# Side-chain changes in an antibody Fv against a DUF2231 domain-containing protein

The target was a DUF2231 domain-containing protein from Lujinxingia vulgaris: MTTRLHVLHPMLVHMPLALMPVAVGADVLGRFSGRRGLCELGRRSMWLAAAGAVVSSLSGLVAQEAVDLEGDEARAKLTTHRNLNLGLTAAAVMMAGWRGKMKAPSAGYLLSGLGGLVGLFYTAWLGGELVYRHGAGVERAGGVRKEKSPELLTKNARRVMEAGRANIKEGAKHTVEEFQEGEVAPSLRWNTPMPPS

The starting Fv, with heavy (HC) and light (LC) chains each numbered sequentially, was: VH: QVQLVESGGVVVQPGGSLRLSCAASGFTIGDAVMHWVRQAPGKGLEWVSLILRFVDIAHYSDSVKGRFTISRDNSKNSLYLQMNSLRTEDTALYYCAKLGDYDSPEDALYAWGQGTLVTVSS VL: QSVLTQPPSASGTPGQRVTISCSGSSADFAGYDINWYQHLPGTAPKLLIYSNSNRPSGVPDRFSGSKSGTSASLAISGLQSEDEADYYCAASDITGAVVFGGGTKLTVL

Here is the predicted structure of the unmutated complex.
Amino acid sequence: MTTRLHVLHPMLVHMPLALMPVAVGADVLGRFSGRRGLCELGRRSMWLAAAGAVVSSLSGLVAQEAVDLEGDEARAKLTTHRNLNLGLTAAAVMMAGWRGKMKAPSAGYLLSGLGGLVGLFYTAWLGGELVYRHGAGVERAGGVRKEKSPELLTKNARRVMEAGRANIKEGAKHTVEEFQEGEVAPSLRWNTPMPPS
Amino acid sequence: QVQLVESGGVVVQPGGSLRLSCAASGFTIGDAVMHWVRQAPGKGLEWVSLILRFVDIAHYSDSVKGRFTISRDNSKNSLYLQMNSLRTEDTALYYCAKLGDYDSPEDALYAWGQGTLVTVSS
Amino acid sequence: QSVLTQPPSASGTPGQRVTISCSGSSADFAGYDINWYQHLPGTAPKLLIYSNSNRPSGVPDRFSGSKSGTSASLAISGLQSEDEADYYCAASDITGAVVFGGGTKLTVL
């Protein structure tokens, strides 16, 4: 069994999931203890977490176009998961830049980081729901559009690159279109049908 | 310029109580990790206590835990050491000291006061 | 709790080089950064060396520090009569609690 292109996203999300708690935790401890090493760990870990989040979001757009979902609930969770991840990625990049300008973390930075962790763990839960409840990206559940997710083999290198580029372009287009239609976080609209465009 | 001035050291009987003060200038005491360090006659330096930045969370050496309380008053820019149940082995010169920040030596006590003498005797 | 061991005394003649050792009694010593303090009787202690080998501004470069394995050293080159003092090595744990060595009385002959 060979790995397909869409599997890169779940492989890559471990970076921000692990590094963000380290970054925020180290900065909390460093702010109160005055330990310079903890503050430096927090600063550097936030940059790595932001870089991982960017890579994870790009791979997430690639994976989005290769998943085959049925039902309004699954599509609502996907839209919410994608948009929340993109927002959290933008916030992480801004926080990494903000943190880079300070020697020790401010209280406002830390509150933002703690809020970001809550959002991060919620979107991780949505990703789990997509896979385990709805079969997103699971071949045995019919959750893969294989033509959009070629196998990662050397003989497929051109097809993998073309699929990746195409999926990013289409993922961005769908994201913008759904945003313009008012679909920002549809899974948080309890028992409310999605509005038309 | 950072300056620390201790006061309140006197002669006191065993079992008695005493509060030491440390007046700080050149920095905001609530923004610094502050320490008390003592030196008994003929002995070396012994760490006593610390208080964290921004919060009143403190740590104590085992020799004073439960008897001493470190505190500060940000409005007076002052650090305190409340000493209860004093013993003759608490006789020492007590210093307050400031932990370095990003503009000073890291993880080191870079600013010290001149000390205040506490004598515990009958 | 870690114990830092220093010789109780050291001596040297003006212009010579003197070293003062500091060793730990636990396997943790390799992970600690060592600070050095000078204490002249009747004055406040003064930081000489932090993070094993760094000098704060205002400390002459004839003072140097090093650390290797389970041992740290303070070196004083070009020894002067005003260097006669007590010298303490120190380390901090994760909570910020400080452990001082027993101190070394340096005599300048």

All structures and outcomes below were predicted by computation rather than measured.

## HC D101H and Y102H

Against the starting design, which served as the first reference, HC D101H with Y102H likely lost heavily on binding. In CDR-H3, D101 had made a backbone hydrogen bond to target R36, while Y102 lay against target R36, C39, K103 and A104. The candidate could not be placed reliably and was dropped. Removing an acid and shrinking a ring beside two basic target residues may both have been costly.

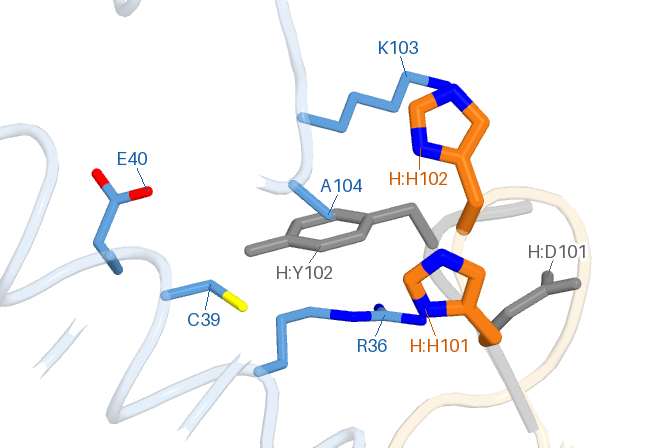
HC D101H and Y102H, overlaid on the reference pose near target R36, C39, E40, K103 and A104, with old side chains gray, new ones orange and target residues blue. The close-ups each come from a single predicted structure, whose polar contacts are dashed; the text counts only contacts that most of the models share.

## HC F54G, S104T and E106N

Together, HC F54G, S104T and E106N pushed predicted binding sharply downward. F54 in CDR-H2 had rested on target R31 and F32. In CDR-H3, S104 had formed a backbone hydrogen bond with target R36, and E106 a salt bridge. No dependable pose emerged. Glycine removed an entire aromatic surface, a plausible cost, although the three changes could not be separated.

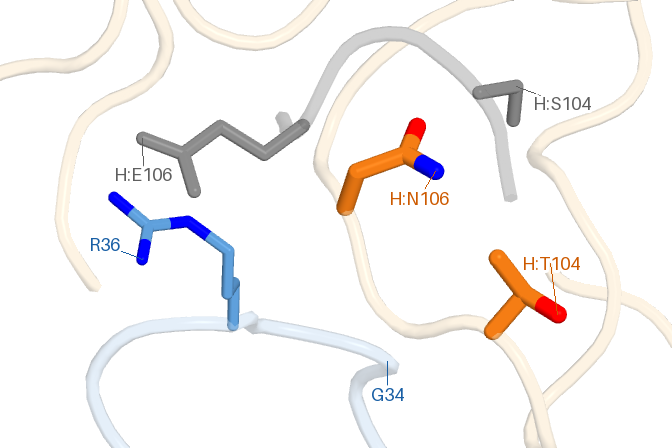
HC S104T and E106N beside target G34 and R36.

## HC F54S and V55F

Predicted affinity following HC F54S and V55F fell far below that of the unchanged reference. Both original residues had touched target F32, and F54 also reached target R31. The candidate effectively moved the ring one place along CDR-H2, and its position on the target became uncertain. Nonpolar contact depends on shape, so a neighboring phenylalanine may have been a poor substitute.

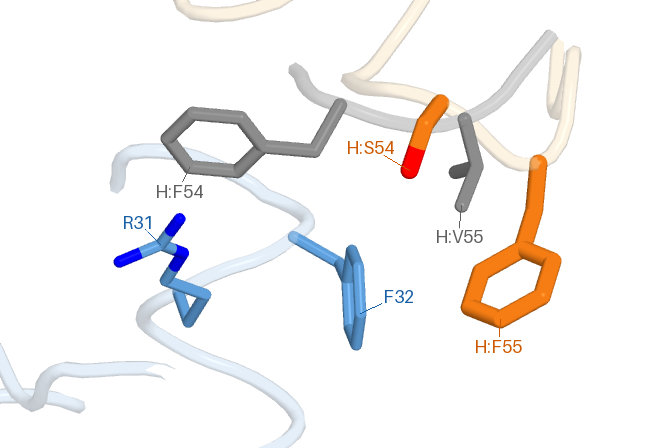
HC F54S and V55F with target R31 and F32.

## HC V33K and L52Y

The pairing of HC V33K and L52Y merited a look, as it severely impaired modelled binding. V33 in CDR-H1 had contacted target S33, and L52 in CDR-H2 had covered target F32 and S33. The model found no convincing arrangement for the new side chains. Lysine brought length and positive charge toward an arginine-rich stretch, which may have been unfavorable.

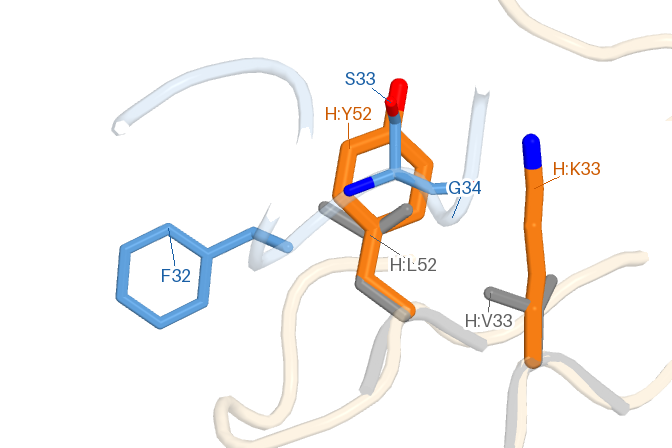
HC V33K and L52Y, superimposed on the reference pose near target F32, S33 and G34.

## HC V33Y and D103Q

In this binder, HC V33Y with D103Q greatly reduced predicted binding. Tyrosine put a bulky ring where a compact valine had met target S33. Glutamine removed the charge with which D103, in CDR-H3, had formed a salt bridge to target K103. The pose was unresolved, leaving crowding and lost attraction as possible causes. The reference stood.

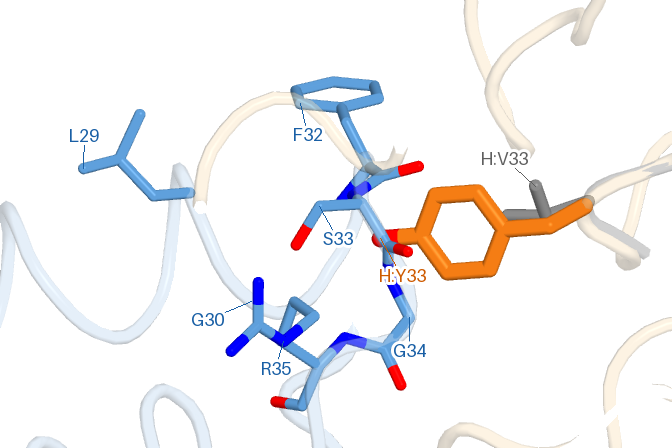
HC V33Y, overlaid on the reference pose among target L29, G30 and F32 through R35.

## HC Y102R and P105Y

Compared with the reference, HC Y102R plus P105Y likely bound far less well. Y102 had been broadly engaged with the target, whereas P105, also in CDR-H3, only grazed target R36. No trustworthy complex was obtained. An arginine between target R36 and K103 could have been repelled, making it the more obvious suspect of the two.

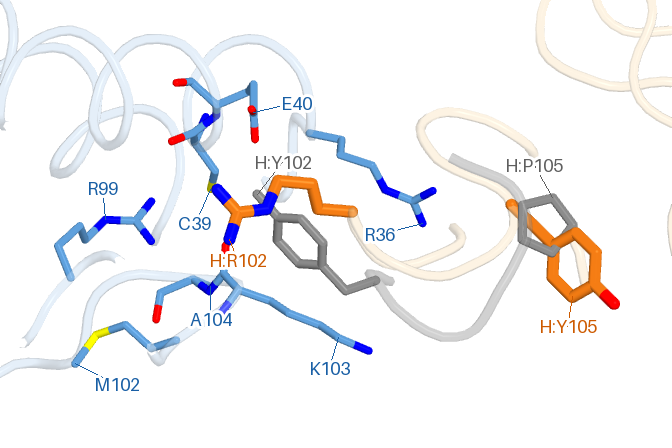
HC Y102R and P105Y, laid onto the reference pose near target R36, C39, E40, K103 and A104.

## HC L52Y and LC I94E

HC L52Y with LC I94E left predicted binding essentially where it was. Tyrosine kept the leucine's contacts with target F32 and S33, and glutamate in CDR-L3 merely brushed target R35, as isoleucine had. HC R53 gained a hydrogen bond to the backbone of target R31, without net benefit.

Position 52 thus appeared to have room for a ring, which cast suspicion on V33K in the earlier pairing. Neither change was retained.

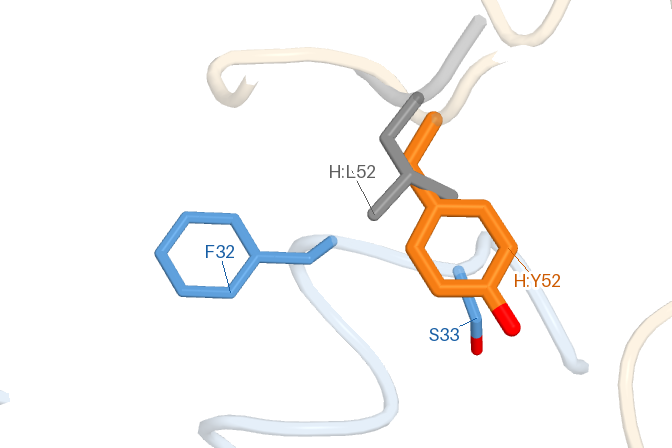
HC L52Y against target F32 and S33.

## HC F54I and D101N

Following HC F54I and D101N, computed affinity decreased, and the candidate was set aside without a settled pose. Isoleucine remained hydrophobic but lacked the flat face that F54 had offered target R31 and F32. Asparagine kept the shape of D101 but lost its charge near target R36. Ring shape, charge or both may have mattered.

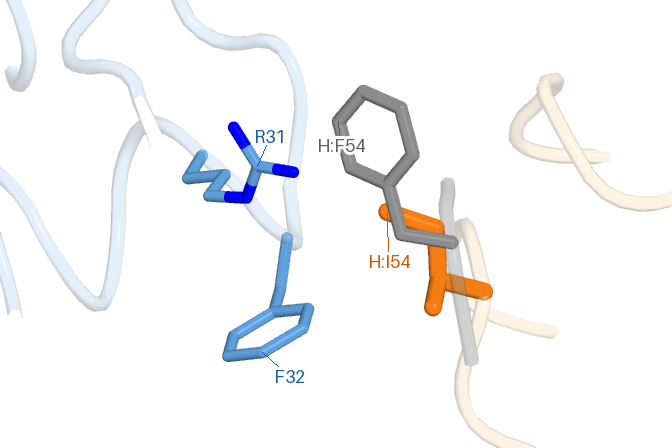
HC F54I next to target R31 and F32.

## HC F54G and Y102F

HC F54G with Y102F deserved attention because it weakened predicted binding drastically. Glycine again stripped away the side chain that had met target R31 and F32, while phenylalanine preserved the ring that had faced target R36 and K103, losing only a hydroxyl. The complex was poorly defined. F54G seemed the likelier cause, but the hydroxyl was not tested alone.

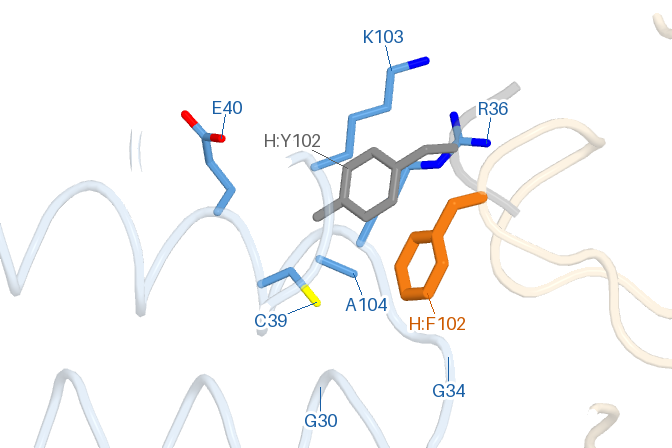
HC Y102F amid target R36, C39, E40, K103 and A104.

## HC F54K and S104G

In this Fv, HC F54K and S104G cut expected binding steeply, and no credible pose remained. Lysine replaced the ring beside target R31 and F32 with a charge that the arginine could repel. Glycine could in principle keep the backbone hydrogen bond from S104 to target R36, but may have loosened CDR-H3.

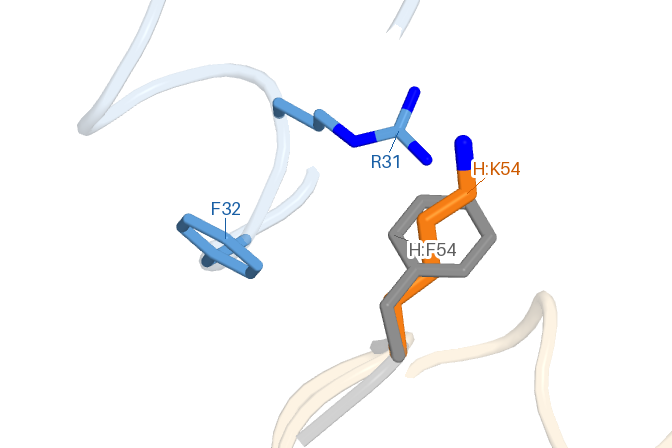
HC F54K, superimposed on the reference pose beside target R31 and F32.

## HC V33H and E106Y

Set against the reference, HC V33H with E106Y likely lost on binding by a wide margin. V33 had touched target S33, and E106 had both lain along target R36 and paired with its charge. Neither new ring could be located with confidence. The result fitted the idea that position 33 had little spare room, although bulk at 106 could also have contributed.

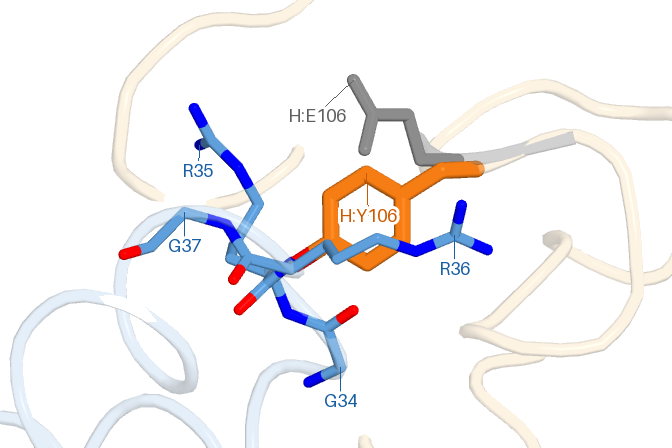
HC E106Y, overlaid on the reference pose near target G34 through G37.

## HC Y102K, HC E106Q and LC D93K

HC Y102K, HC E106Q and LC D93K drove modelled binding far downward. They replaced the broadly contacting tyrosine, the acid paired with target R36, and a CDR-L3 aspartate whose backbone had hydrogen-bonded to target R35. The candidate had no reliable placement. Adding two positive charges and removing two negative ones probably suited this basic surface poorly.

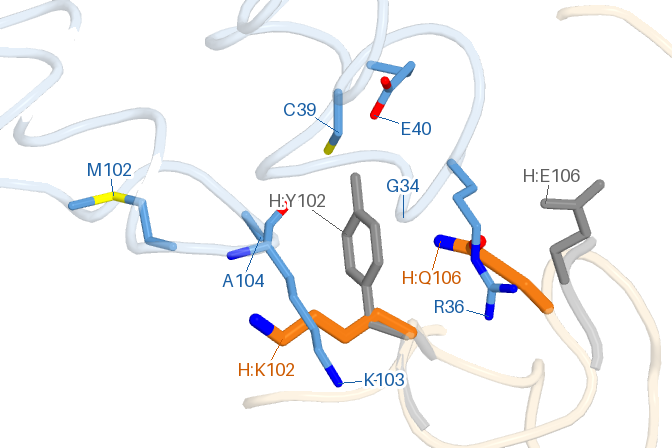
HC Y102K and E106Q, laid onto the reference pose near target R36, C39, E40 and K103.

## HC V55T and D107L

After HC V55T and D107L, predicted affinity declined. Threonine introduced a hydroxyl where V55 had met the ring of target F32. Leucine could not reproduce the salt bridge between D107, in CDR-H3, and target R35. Each change arguably mismatched its partner, though the uncertain pose prevented confirmation. The starting design remained the reference.

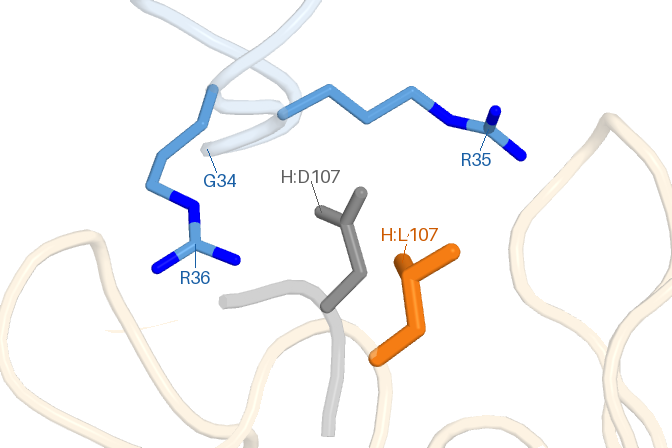
HC D107L beside target G34, R35 and R36.

## HC L52V and LC T95I

HC L52V with LC T95I merited a look, as it improved predicted binding. The shorter valine kept its contact with target F32 but no longer reached target S33, which HC V33 also ceased to touch. LC position 95, in CDR-L3, made no consistent target contact before or after. These contacts did not explain the gain. Both changes passed into the new reference.

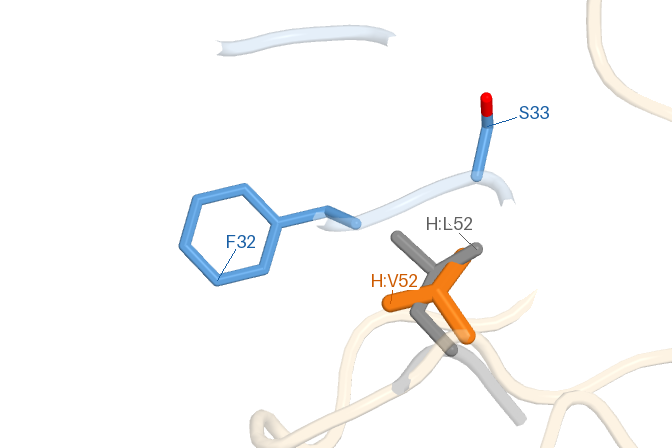
HC L52V with target F32 and S33.

## HC E106P and LC A97V

In this binder, HC E106P with LC A97V boosted computed binding. Proline gave up the salt bridge to target R36 but still lay against that residue, so the charge pair was dispensable here. LC position 97, in CDR-L3, lacked a lasting target contact in either form. Proline restricts backbone motion and may have steadied CDR-H3, although its effect was not isolated. This candidate became the reference.

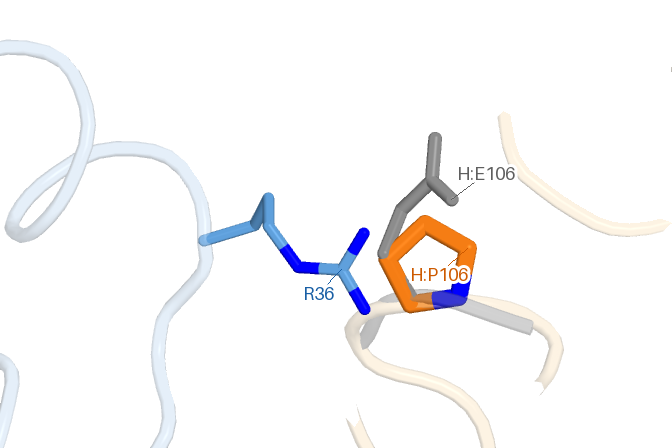
HC E106P against target R36.

## LC I94Q and I95T

Relative to that reference, LC I94Q with I95T likely bound much more weakly. I94 had by now settled against target L38, and I95 lightly touched target S33. The candidate made both side chains polar, restoring the original threonine at 95, and yielded no clear pose. Loss of the hydrophobic contact with target L38 was a reasonable explanation. Both isoleucines were kept.

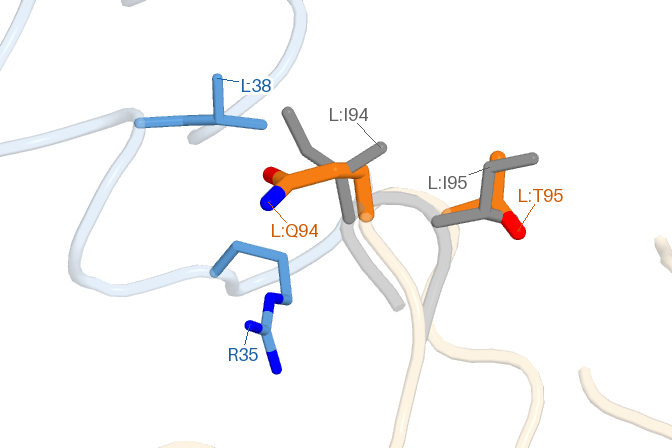
LC I94Q and I95T near target R35 and L38.

## HC V52F, HC P105Y and LC G31S

HC V52F, HC P105Y and LC G31S pushed predicted binding upward. Phenylalanine reached both target F32 and S33, whereas valine had met only target F32. Neither HC position 105 nor LC position 31, in CDR-L1, held a steady target contact before or after.

The ring's wider coverage may have helped, but size alone was an inadequate explanation, since an earlier gain had accompanied shrinking this residue. P105Y was tolerated here, pointing toward Y102R in their earlier pairing. All three changes were adopted.

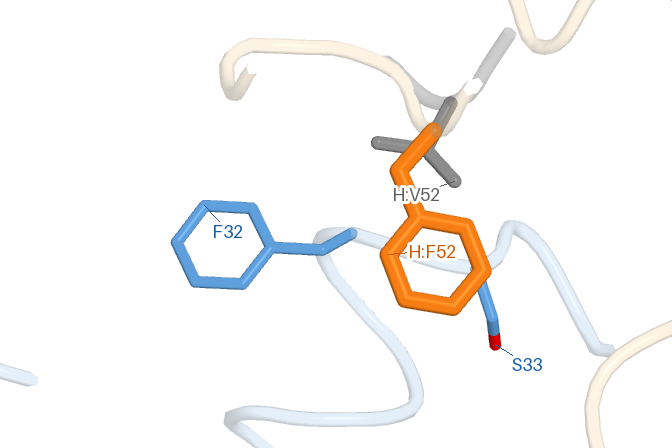
HC V52F against target F32 and S33.

## The resulting design

The best design overall carried HC L52F, P105Y and E106P, with LC G31S, T95I and A97V. It was predicted to bind far better than the starting Fv, through an interface modelled with moderate confidence.

Its sequence was: VH: QVQLVESGGVVVQPGGSLRLSCAASGFTIGDAVMHWVRQAPGKGLEWVSLIFRFVDIAHYSDSVKGRFTISRDNSKNSLYLQMNSLRTEDTALYYCAKLGDYDSYPDALYAWGQGTLVTVSS VL: QSVLTQPPSASGTPGQRVTISCSGSSADFASYDINWYQHLPGTAPKLLIYSNSNRPSGVPDRFSGSKSGTSASLAISGLQSEDEADYYCAASDIIGVVVFGGGTKLTVL

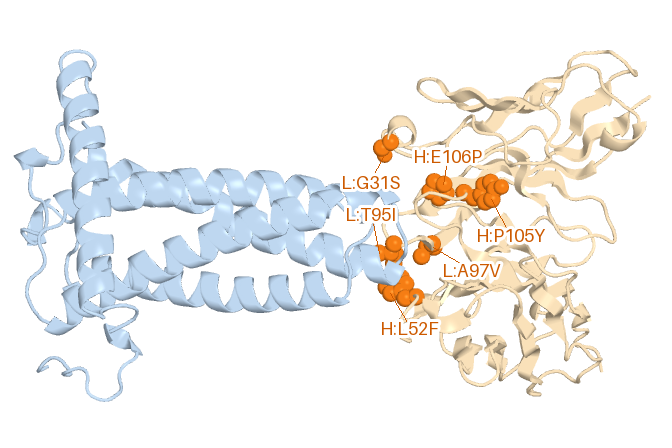
The whole final complex, with the target pale blue, the binder pale orange and side chains that differ from the start as orange spheres.

## What the predictions favored at this target

Because changes always came in groups, the preferences at individual positions remained inferences.

Around helical target R31, F32 and S33, the predictions favored a nonpolar cluster: compact HC V33, aromatic HC F54, aliphatic HC V55 and a hydrophobic residue at HC 52, where several sizes fitted. HC R53 added hydrogen bonds to the backbone of target R31 and F32. Nearby, HC L99 touched target G34, and LC I94 supplied a hydrophobic partner for target L38.

The basic target residues called for well-placed acids. HC D107 paired with target R35, which also hydrogen-bonded to the backbone of LC D93, and HC D103 paired with target K103. Target R36 needed no salt bridge from HC 106, and lay instead against HC P106 and Y102. That tyrosine also spanned target C39, E40 and K103, forming a hydrogen bond with target E40.

The predictions argued against replacing HC F54 or Y102, enlarging HC V33, removing the acids at HC 101, 103 and 107, making LC 94 and 95 polar together, or adding positive charge opposite the target's arginines and lysine.